# Editing a minibinder against a Pseudomonas aeruginosa DUF4946 protein

The target was a DUF4946 domain-containing protein from Pseudomonas aeruginosa.

Target sequence: RASEASDVEQLGSRQLATKLGPGGEKEASIELLSLKMMEEESVEIDGQFQSVFDVVQSGYRKAGLGSRCTTPIRSNLGGLASLETHCRISQGNEVLLTQIVAMALGQRAMYSLVYTASPANSVVYRQSYLRTRASLVLR

Starting minibinder sequence: MPELLINFENLEDDEGYEIEDEDLDEEDEVFEPLKDVHLSAFQLLFLISLYKTMKEMPGPFSDEELEKILQGIIEVFKEVEEEEEE

The predicted pose of the binder on its target:
């Protein structure tokens, strides 16, 4: 039925795809987050991206980790104009994780697509991320 | 007009990914400490997303290390909130 029960207010949705290795270990993940926006909020994607990015980077620093991210580049997420950055998270000289973070603003929602992998697996599963980024249907 | 649907189905069929979905709402008790911090909707949901992603993606971090990372992020949010209040 088109109308759903309104028992619980939903702020958004999250979907996670996890790639398992031969031993059942998790090797990479791709996360799609969608977040309802208030209809009247005037949000520019550059500002929103920067605000979230700054907070996350500060959190890593407080935990004793470093991160190095590319300057955000213009990209496309499910047909929407997006910003995308590629980050390496490290402890000392050792890179522990890589992430690709893409964000886009739709008509009434913000979306993010995040690819996380160990450095050893980062290139291996990148095509899965790229196909997902291209195949999503977002408003 | 089709509603927005998450389309991970190609990953599941072709590449051996396990897919999980969840609704995000205000009543998620897993994030009880976050209820005392005034975050924008984007900041809140990104923090939830980061916590869950790091927990689901077992990397070099123990559960204790992951908790320290998340506490650090929460403290940053609290510092931003304090500056906004004066």
């Amino acid at each position: 039925r088109a109308s759903e029960a309104s028992d619980v207010e939903q702020l958004g949705s999250r979907q996670l795809a996890t790639k398992l290795g031969p031993g059942g270990e998790k090797e990479a993940s791709i996360e799609l987050l969608s977040l309802k926006m208030m209809e009247e909020e005037s949000v520019e994607i550059d500002g929103q991206f920067q605000s979230v990015f700054d907070v996350v980077q500060s959190g890593y620093r407080k935990a004793g980790l470093g991160s190095r991210c590319t300057t955000p580049i213009r990209s496309n997420l499910g047909g929407l104009a997006s910003l995308e950055t590629h980050c390496r998270i490290s402890q000392g000289n050792e890179v522990l994780l890589t992430q690709i973070v893409a964000m886009a603003l739709g008509q009434r929602a913000m979306y993010s697509l995040v690819y996380t992998a160990s450095p050893a697996n980062s290139v291996v599963y990148r095509q899965s991320y790229l196909r997902t980024r291209a195949s999503l249907v977002l408003r | 007009m089709p509603e927005l649907l998450i389309n991970f189905e190609n990953l599941e069929d072709d590449e051996g990914y396990e897919i999980e979905d969840e609704d995000l709402d205000e009543e998620d008790e897993v994030f009880e400490p976050l209820k005392d911090v005034h975050l924008s909707a984007f900041q809140l949901l990104f923090l939830i997303s980061l916590y869950k992603t790091m927990k689901e993606m077992p990397g070099p971090f123990s559960d204790e290390e992951l908790e320290k990372i998340l506490q650090g992020i929460i403290e940053v949010f609290k510092e931003v909130e304090e500056e906004e209040e004066e």

Every structure and binding outcome here was predicted, with no affinity measurement behind it.

## Candidate 1: L24A, M57F

With L24A and M57F, predicted affinity was lower than for the starting design, which remained the reference. Binder strand residue A24 kept its backbone hydrogen bonds to target L11 and G12 but lost leucine's packing against G12 and R14. In a binder loop, F57 added target K26, E27 and A117 to methionine's contacts. Thinner packing along the strand or a poorly suited ring could have been responsible.

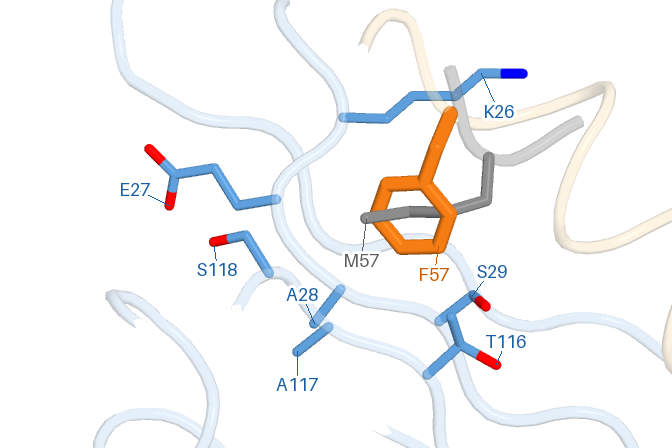
M57F beside target K26, E27, A28 and T116, with the old side chain gray, the new one orange and target residues blue. Dashes in these pictures mark polar contacts in a single prediction; the text counts only contacts that most of the models share.

## Candidate 2: L24Q, T53H, F77V

Together, L24Q, T53H and F77V gave a predicted loss. Binder Q24 kept leucine's contacts and also reached target L33. In the binder's third helix, H53 exchanged a hydrogen bond to target E31 for one to T116, while V77 in the fourth helix nearly lost target V55. Crowding at position 53 or weaker hydrophobic packing at 77 may have contributed.

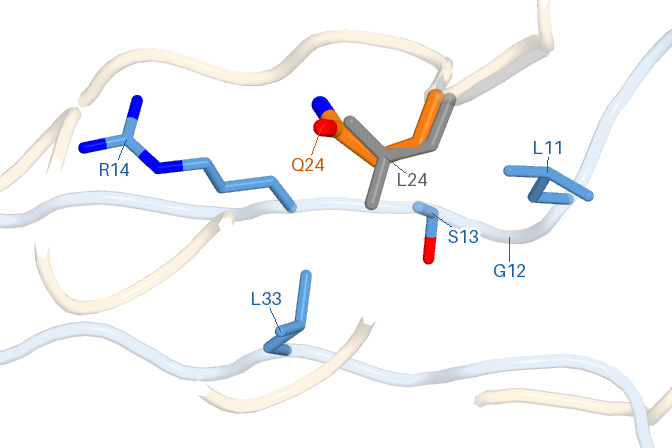
L24Q with target L11 through R14 and L33.

## Candidate 3: D23L, F46M, I69Q

The edits D23L, F46M and I69Q were predicted to be harmless, but were not kept. Binder M46 covered target V52, V101 and M103 as phenylalanine had, suggesting that this hydrophobic patch did not require a ring. Binder Q69 retained target A63 but lost Y60 and L65, and position 23 stayed peripheral.

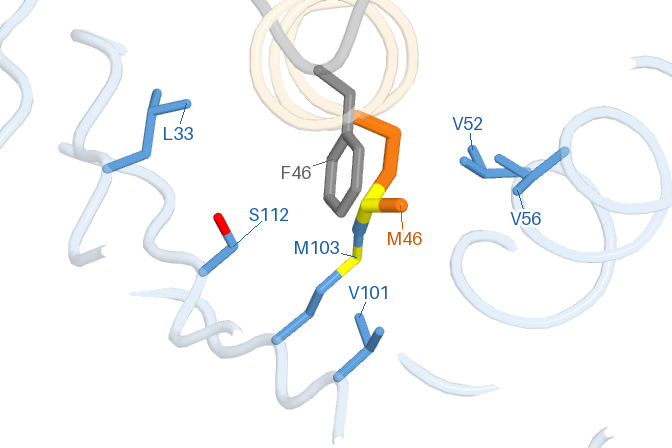
F46M among target V52, V56, V101 and M103.

## Candidate 4: L4F, D23E, F42W, L45V

Computed binding held level with L4F, D23E, F42W and L45V. Binder F4 settled against target L32, S34, Y111 and L138, where leucine had made little contact, and binder E23 reached target Q10. In the third helix, W42 added target I45, M103 and A104, while V45 still met target L33 and L35. The broader contact brought no net predicted benefit.

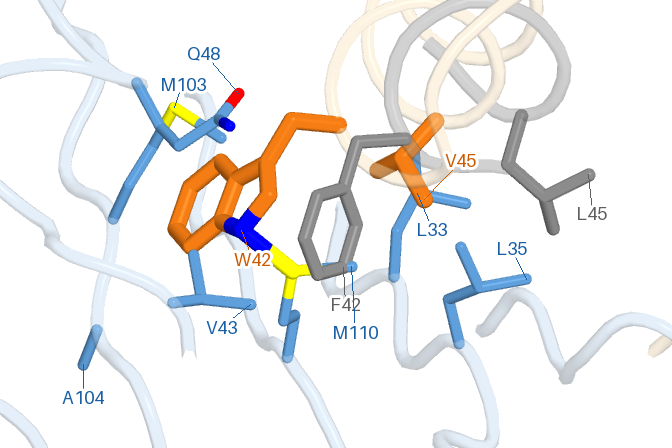
F42W and L45V with target L33, L35, Q48, M103 and M110.

## Candidate 5: F8I, L24Q, L50F, K52A

Combining F8I, L24Q, L50F and K52A was expected to reduce affinity. Binder I8 lost the ring's contacts with target L16, L32 and T132, and binder A52 largely let go of target R14. Meanwhile, binder F50 engaged target V56, Y60 and Q99, and Q24 again reached target L33. The lost packing may have outweighed these additions, though no edit was isolated.

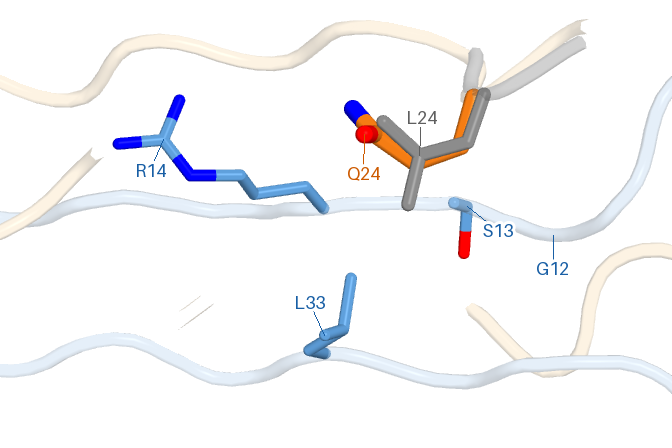
L24Q near target G12, S13, R14 and L33.

## Candidate 6: L4N, L24I, E56T

Predicted affinity was higher with L4N, L24I and E56T, and this candidate became the reference. Binder I24 preserved the strand's backbone bonds while its side chain shifted from target R14 to L33 and L35, plausibly better partners for a branched hydrocarbon. Binder T56 stayed against target L16 and hydrogen-bonded to R14, whereas glutamate had made a backbone bond with target K26. Binder N4 remained marginal. The three edits shared the credit.

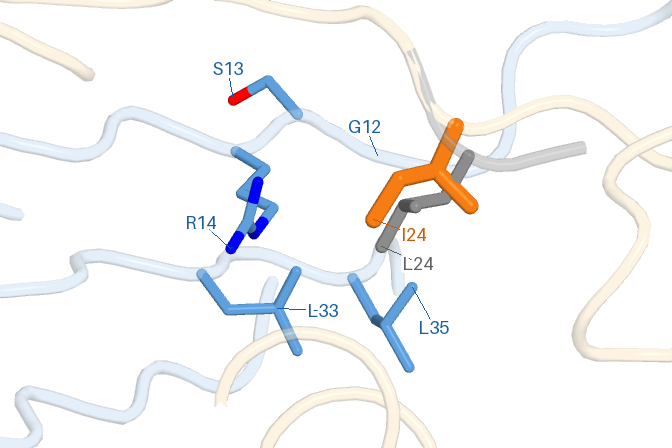
L24I alongside target G12, S13, R14, L33 and L35.

## Candidate 7: N7F, F46W

Introducing N7F and F46W left predicted affinity about equal to that of the new reference. Binder F7 extended from target S135 to T132 and L136. Binder W46 added target F49 to the existing V52, F53, V56 and M103 contacts, so that patch appeared to accept a larger ring without rewarding it.

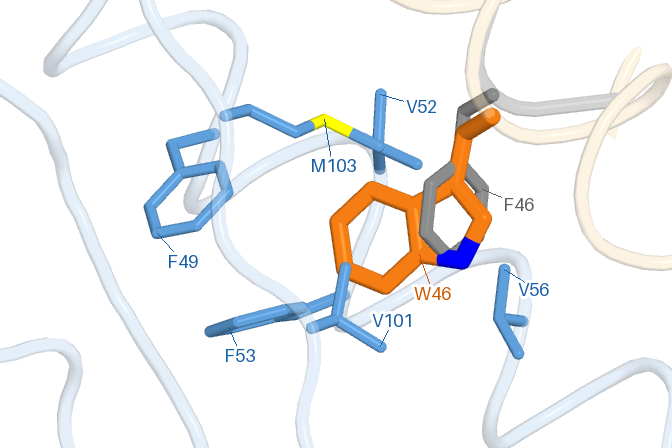
F46W amid target F49, V52, F53, V56 and M103.

## Candidate 8: E3A, E18D, F42H

Neither a predicted gain nor a loss followed E3A, E18D and F42H. Binder A3 met target V137 in place of a faint R139 contact. Binder D18 lost target L20 but kept its backbone pairing with T18. The more polar H42 gave up target I45 and M103 while holding Q48, F49, L105 and M110, which suggested a forgiving site.

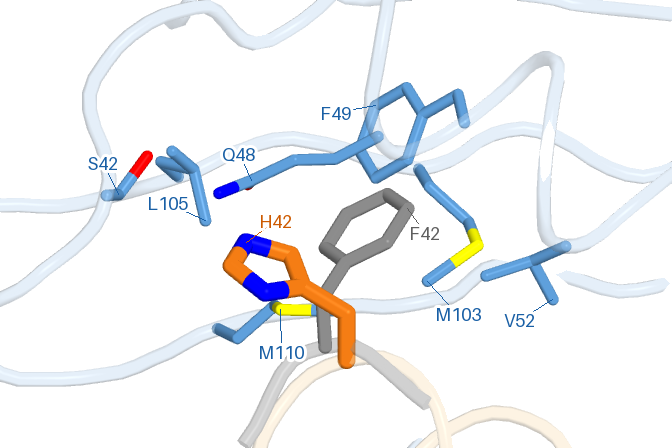
F42H next to target Q48, F49, L105 and M110.

## Candidate 9: E27S, I48E, K52D, P58V

Computed binding went down with E27S, I48E, K52D and P58V. All four binder positions withdrew: S27 largely from target V8, E48 from L33 and L35, D52 from R14, and V58 from K26 and E27. A carboxylate is a poor partner for leucines, making I48E a plausible cause, but the lost backbone hydrogen bond at position 52 or proline's rigidity could also have mattered.

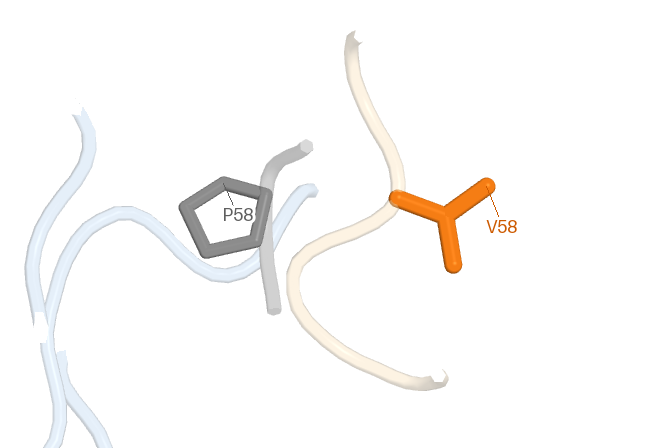
P58V, with the old binder laid onto the new pose and no target residue near enough to draw.

## Candidate 10: E18A, L44K

The pair E18A and L44K was predicted to be neutral. Binder A18 lost side-chain contact with target L20 but still paired with T18, consistent with the backbone doing the main work there. Binder K44, like leucine before it, only grazed target L35.

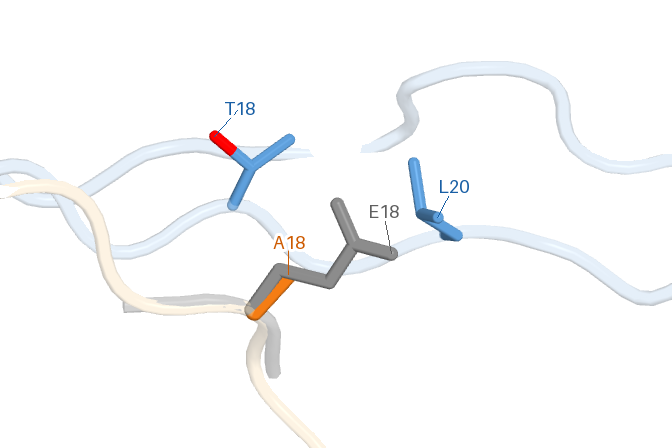
E18A opposite target T18 and L20.

## Candidate 11: L44A, K68R

Predicted affinity was essentially unchanged by L44A and K68R. Before and after, binder position 44 only brushed target L35, and position 68 only brushed target A63. Both apparently lay too far toward the rim for these edits to matter.

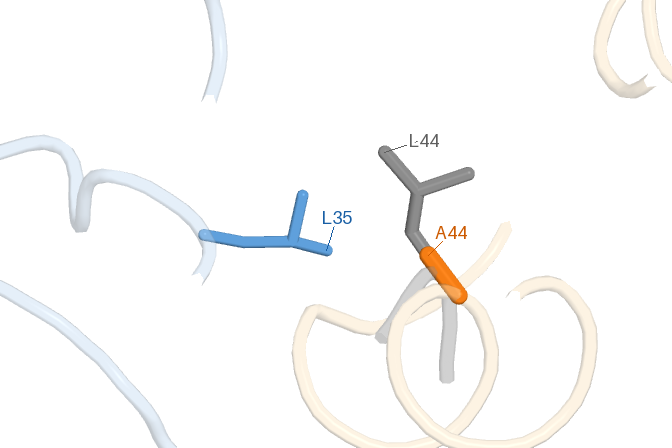
L44A near target L35.

## Candidate 12: E3W, I24Y

With E3W and I24Y, computed binding stayed about the same. Binder W3 found target Y111, where glutamate had scarcely met the target. Binder Y24 kept the strand pairing, traded packing against target L35 for L11, and hydrogen-bonded to the backbone of target S34. Binder I48 also lost target L35, so the changes may have cancelled.

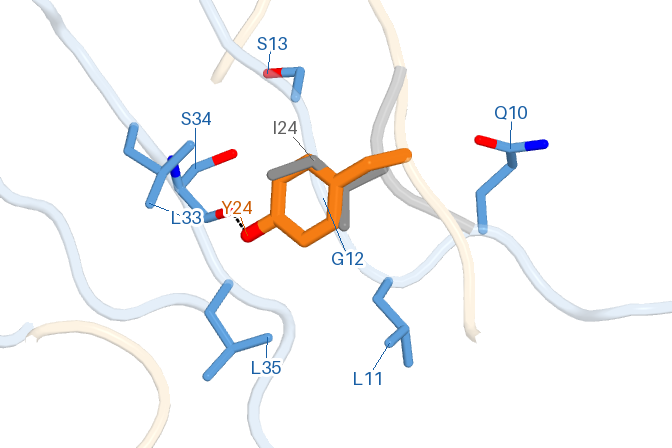
I24Y with target L11, G12, S13, L33 and S34.

## Candidate 13: I19M, T53V

The edits I19M and T53V were expected to have little effect on affinity. Binder M19 touched target A17 just as isoleucine had. Binder V53 lost threonine's hydrogen bond to target E31 and instead rested against E31, V114 and T116. The hydroxyl therefore seemed dispensable when a similarly sized nonpolar group replaced it.

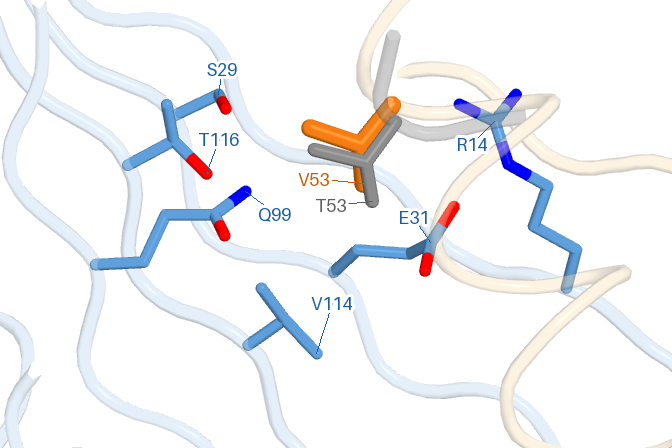
T53V facing target E31, V114 and T116.

## Candidate 14: Y17W, T53A

A predicted gain came from Y17W and T53A, and both entered the reference. On the binder strand, W17 gave up tyrosine's hydrogen bond to target S128 but kept its packing and added I30 and Y125. The larger ring plausibly filled the space between the target's strands and helix better. Binder A53 made a backbone hydrogen bond with target E31, and its small size may have eased the helix's fit. Neither edit was tested alone.

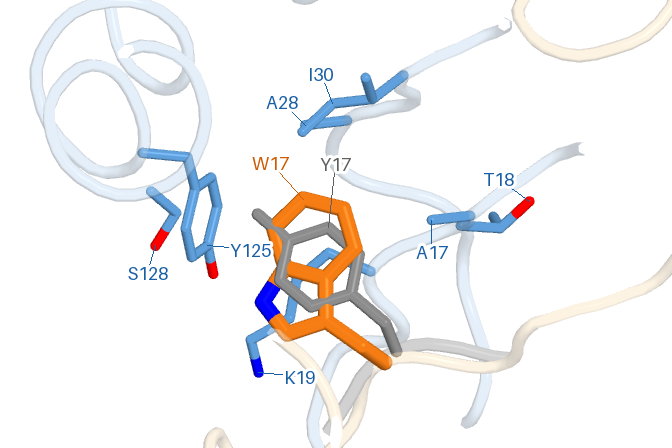
Y17W among target A17, K19, I30, Y125 and S128.

## Candidate 15: F8Q, N10V, F42L

Against this reference, F8Q, N10V and F42L were predicted to be harmless. Binder Q8 lost phenylalanine's entire patch, including target I30, L32 and L136. Binder V10 traded hydrogen bonds to target T132 and S135 for a backbone bond with R131, and binder L42 touched only target Q48 and V52. Binder I6 moved onto target A17 and I30, perhaps compensating, but the contacts did not fully explain the tolerance.

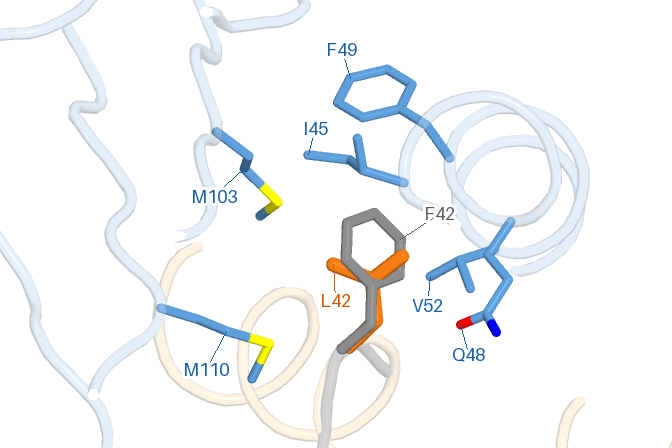
F42L beside target Q48, F49, V52 and M110.

## Candidate 16: D14E, D25T, E27N, F46M

Computed binding went up with D14E, D25T, E27N and F46M, which were all carried forward. The longer binder E14 kept a hydrogen bond to target S128 and added a salt bridge with R131. Binder T25 and N27 both gained contact with target V8, and removing their negative charges may have eased repulsion near target E9. Binder M46 exchanged target V56 for F53. Since F46M had earlier appeared in a neutral set, the other edits seemed likelier contributors.

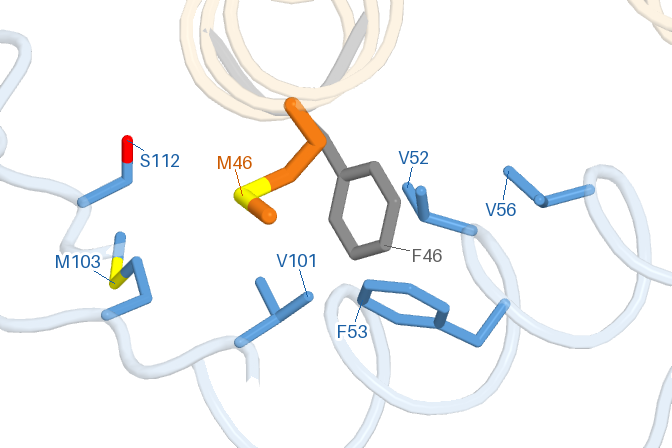
F46M with target V52, F53, V101 and M103.

## Candidate 17: F42W, L50G, V76E

The set F42W, L50G and V76E was predicted to be harmful. Binder G50 lost leucine's contact with target V56, and glycine also tends to destabilize helices. Binder E76 gained a salt bridge with target K62 but left V55. Binder W42 traded target F49 and V52 for I45 and L105 and hydrogen-bonded to Q48. Its earlier tolerance pointed tentatively to the hydrophobic losses at positions 50 and 76.

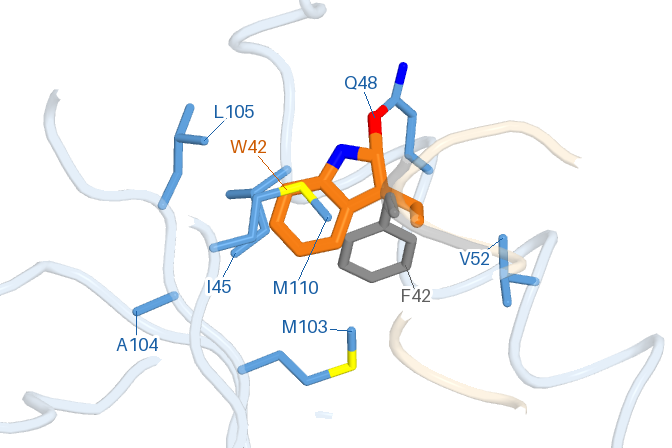
F42W near target I45, Q48, M103, L105 and M110.

## Candidate 18: I24Q, F42W, S49V, M54Y

Predicted affinity was far lower with I24Q, F42W, S49V and M54Y. Binder V49 lost serine's hydrogen bond to target S112 and put nonpolar bulk against E31, L33, S112 and V114. Binder Y54 kept target L97 and added a hydrogen bond to Y60. Binder Q24 exchanged target S13 for L33, and W42 again left target F49 and V52. Crowding along the binder's third helix was a possible explanation.

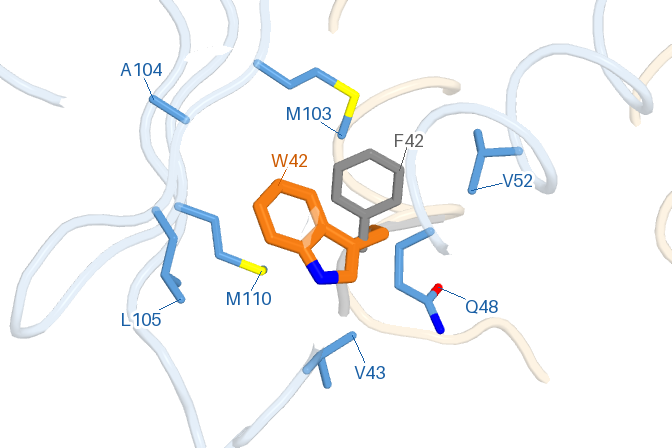
F42W among target Q48, V52, M103, L105 and M110.

## Candidate 19: L11I, E18Q, E22I, A53I

A large predicted loss accompanied L11I, E18Q, E22I and A53I. Binder I22 kept its backbone pairing with target R14 but lost the salt bridge and packing. Binder I53 placed more bulk against target E31 and V114 and lost alanine's backbone bond. Binder I11 gained firmer contact with target S128, while Q18 left target L20. The missing charge pair and crowding at position 53 seemed the likeliest causes.

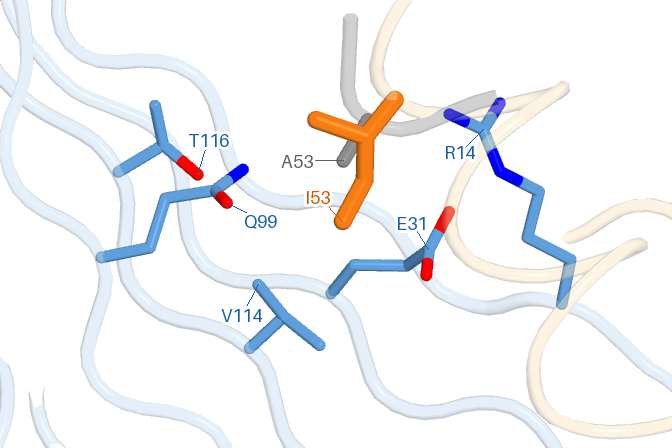
A53I facing target R14, E31, V114 and T116.

## The final design

Candidate 16 was the best overall, with predicted affinity far higher than the start. It carried L4N, D14E, Y17W, L24I, D25T, E27N, F46M, T53A and E56T.

Final sequence: MPENLINFENLEDEEGWEIEDEDITENDEVFEPLKDVHLSAFQLLMLISLYKAMKTMPGPFSDEELEKILQGIIEVFKEVEEEEEE

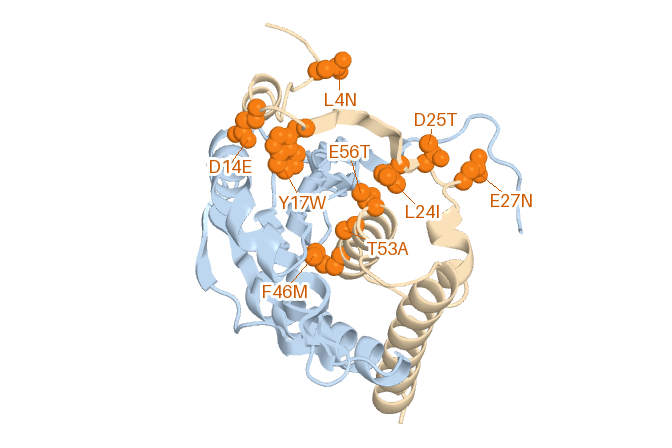
The final complex, with the target pale blue, the binder pale orange and side chains differing from the start as orange spheres.

## What the predictions favored

The predictions favored a binder strand paired by its backbone with target L11 through T18. Along it, they preferred tryptophan at binder position 17 near target I30 and Y125, glutamate at 22 opposite target R14, and isoleucine or tyrosine at 24. Nearby, binder E14 reaching target R131 and neutral residues at 25 and 27 accompanied a predicted gain.

On the binder's third helix, the favored pattern was hydrophobic side chains at 42, 45, 46, 48 and 50, small residues at 49 and 53, and K52 and T56 against target R14. Binder V76 and F77 covered target V55. Binder positions 3, 18, 42, 44 and 46 tolerated variety.

Because edits came in groups, the cautions remained inferences. The predictions disfavored designs with alanine or glutamine at binder position 24, histidine or isoleucine at 53, valine at 49, glycine at 50, acidic residues at 48, 52 or 76, or no salt bridge from position 22 to target R14.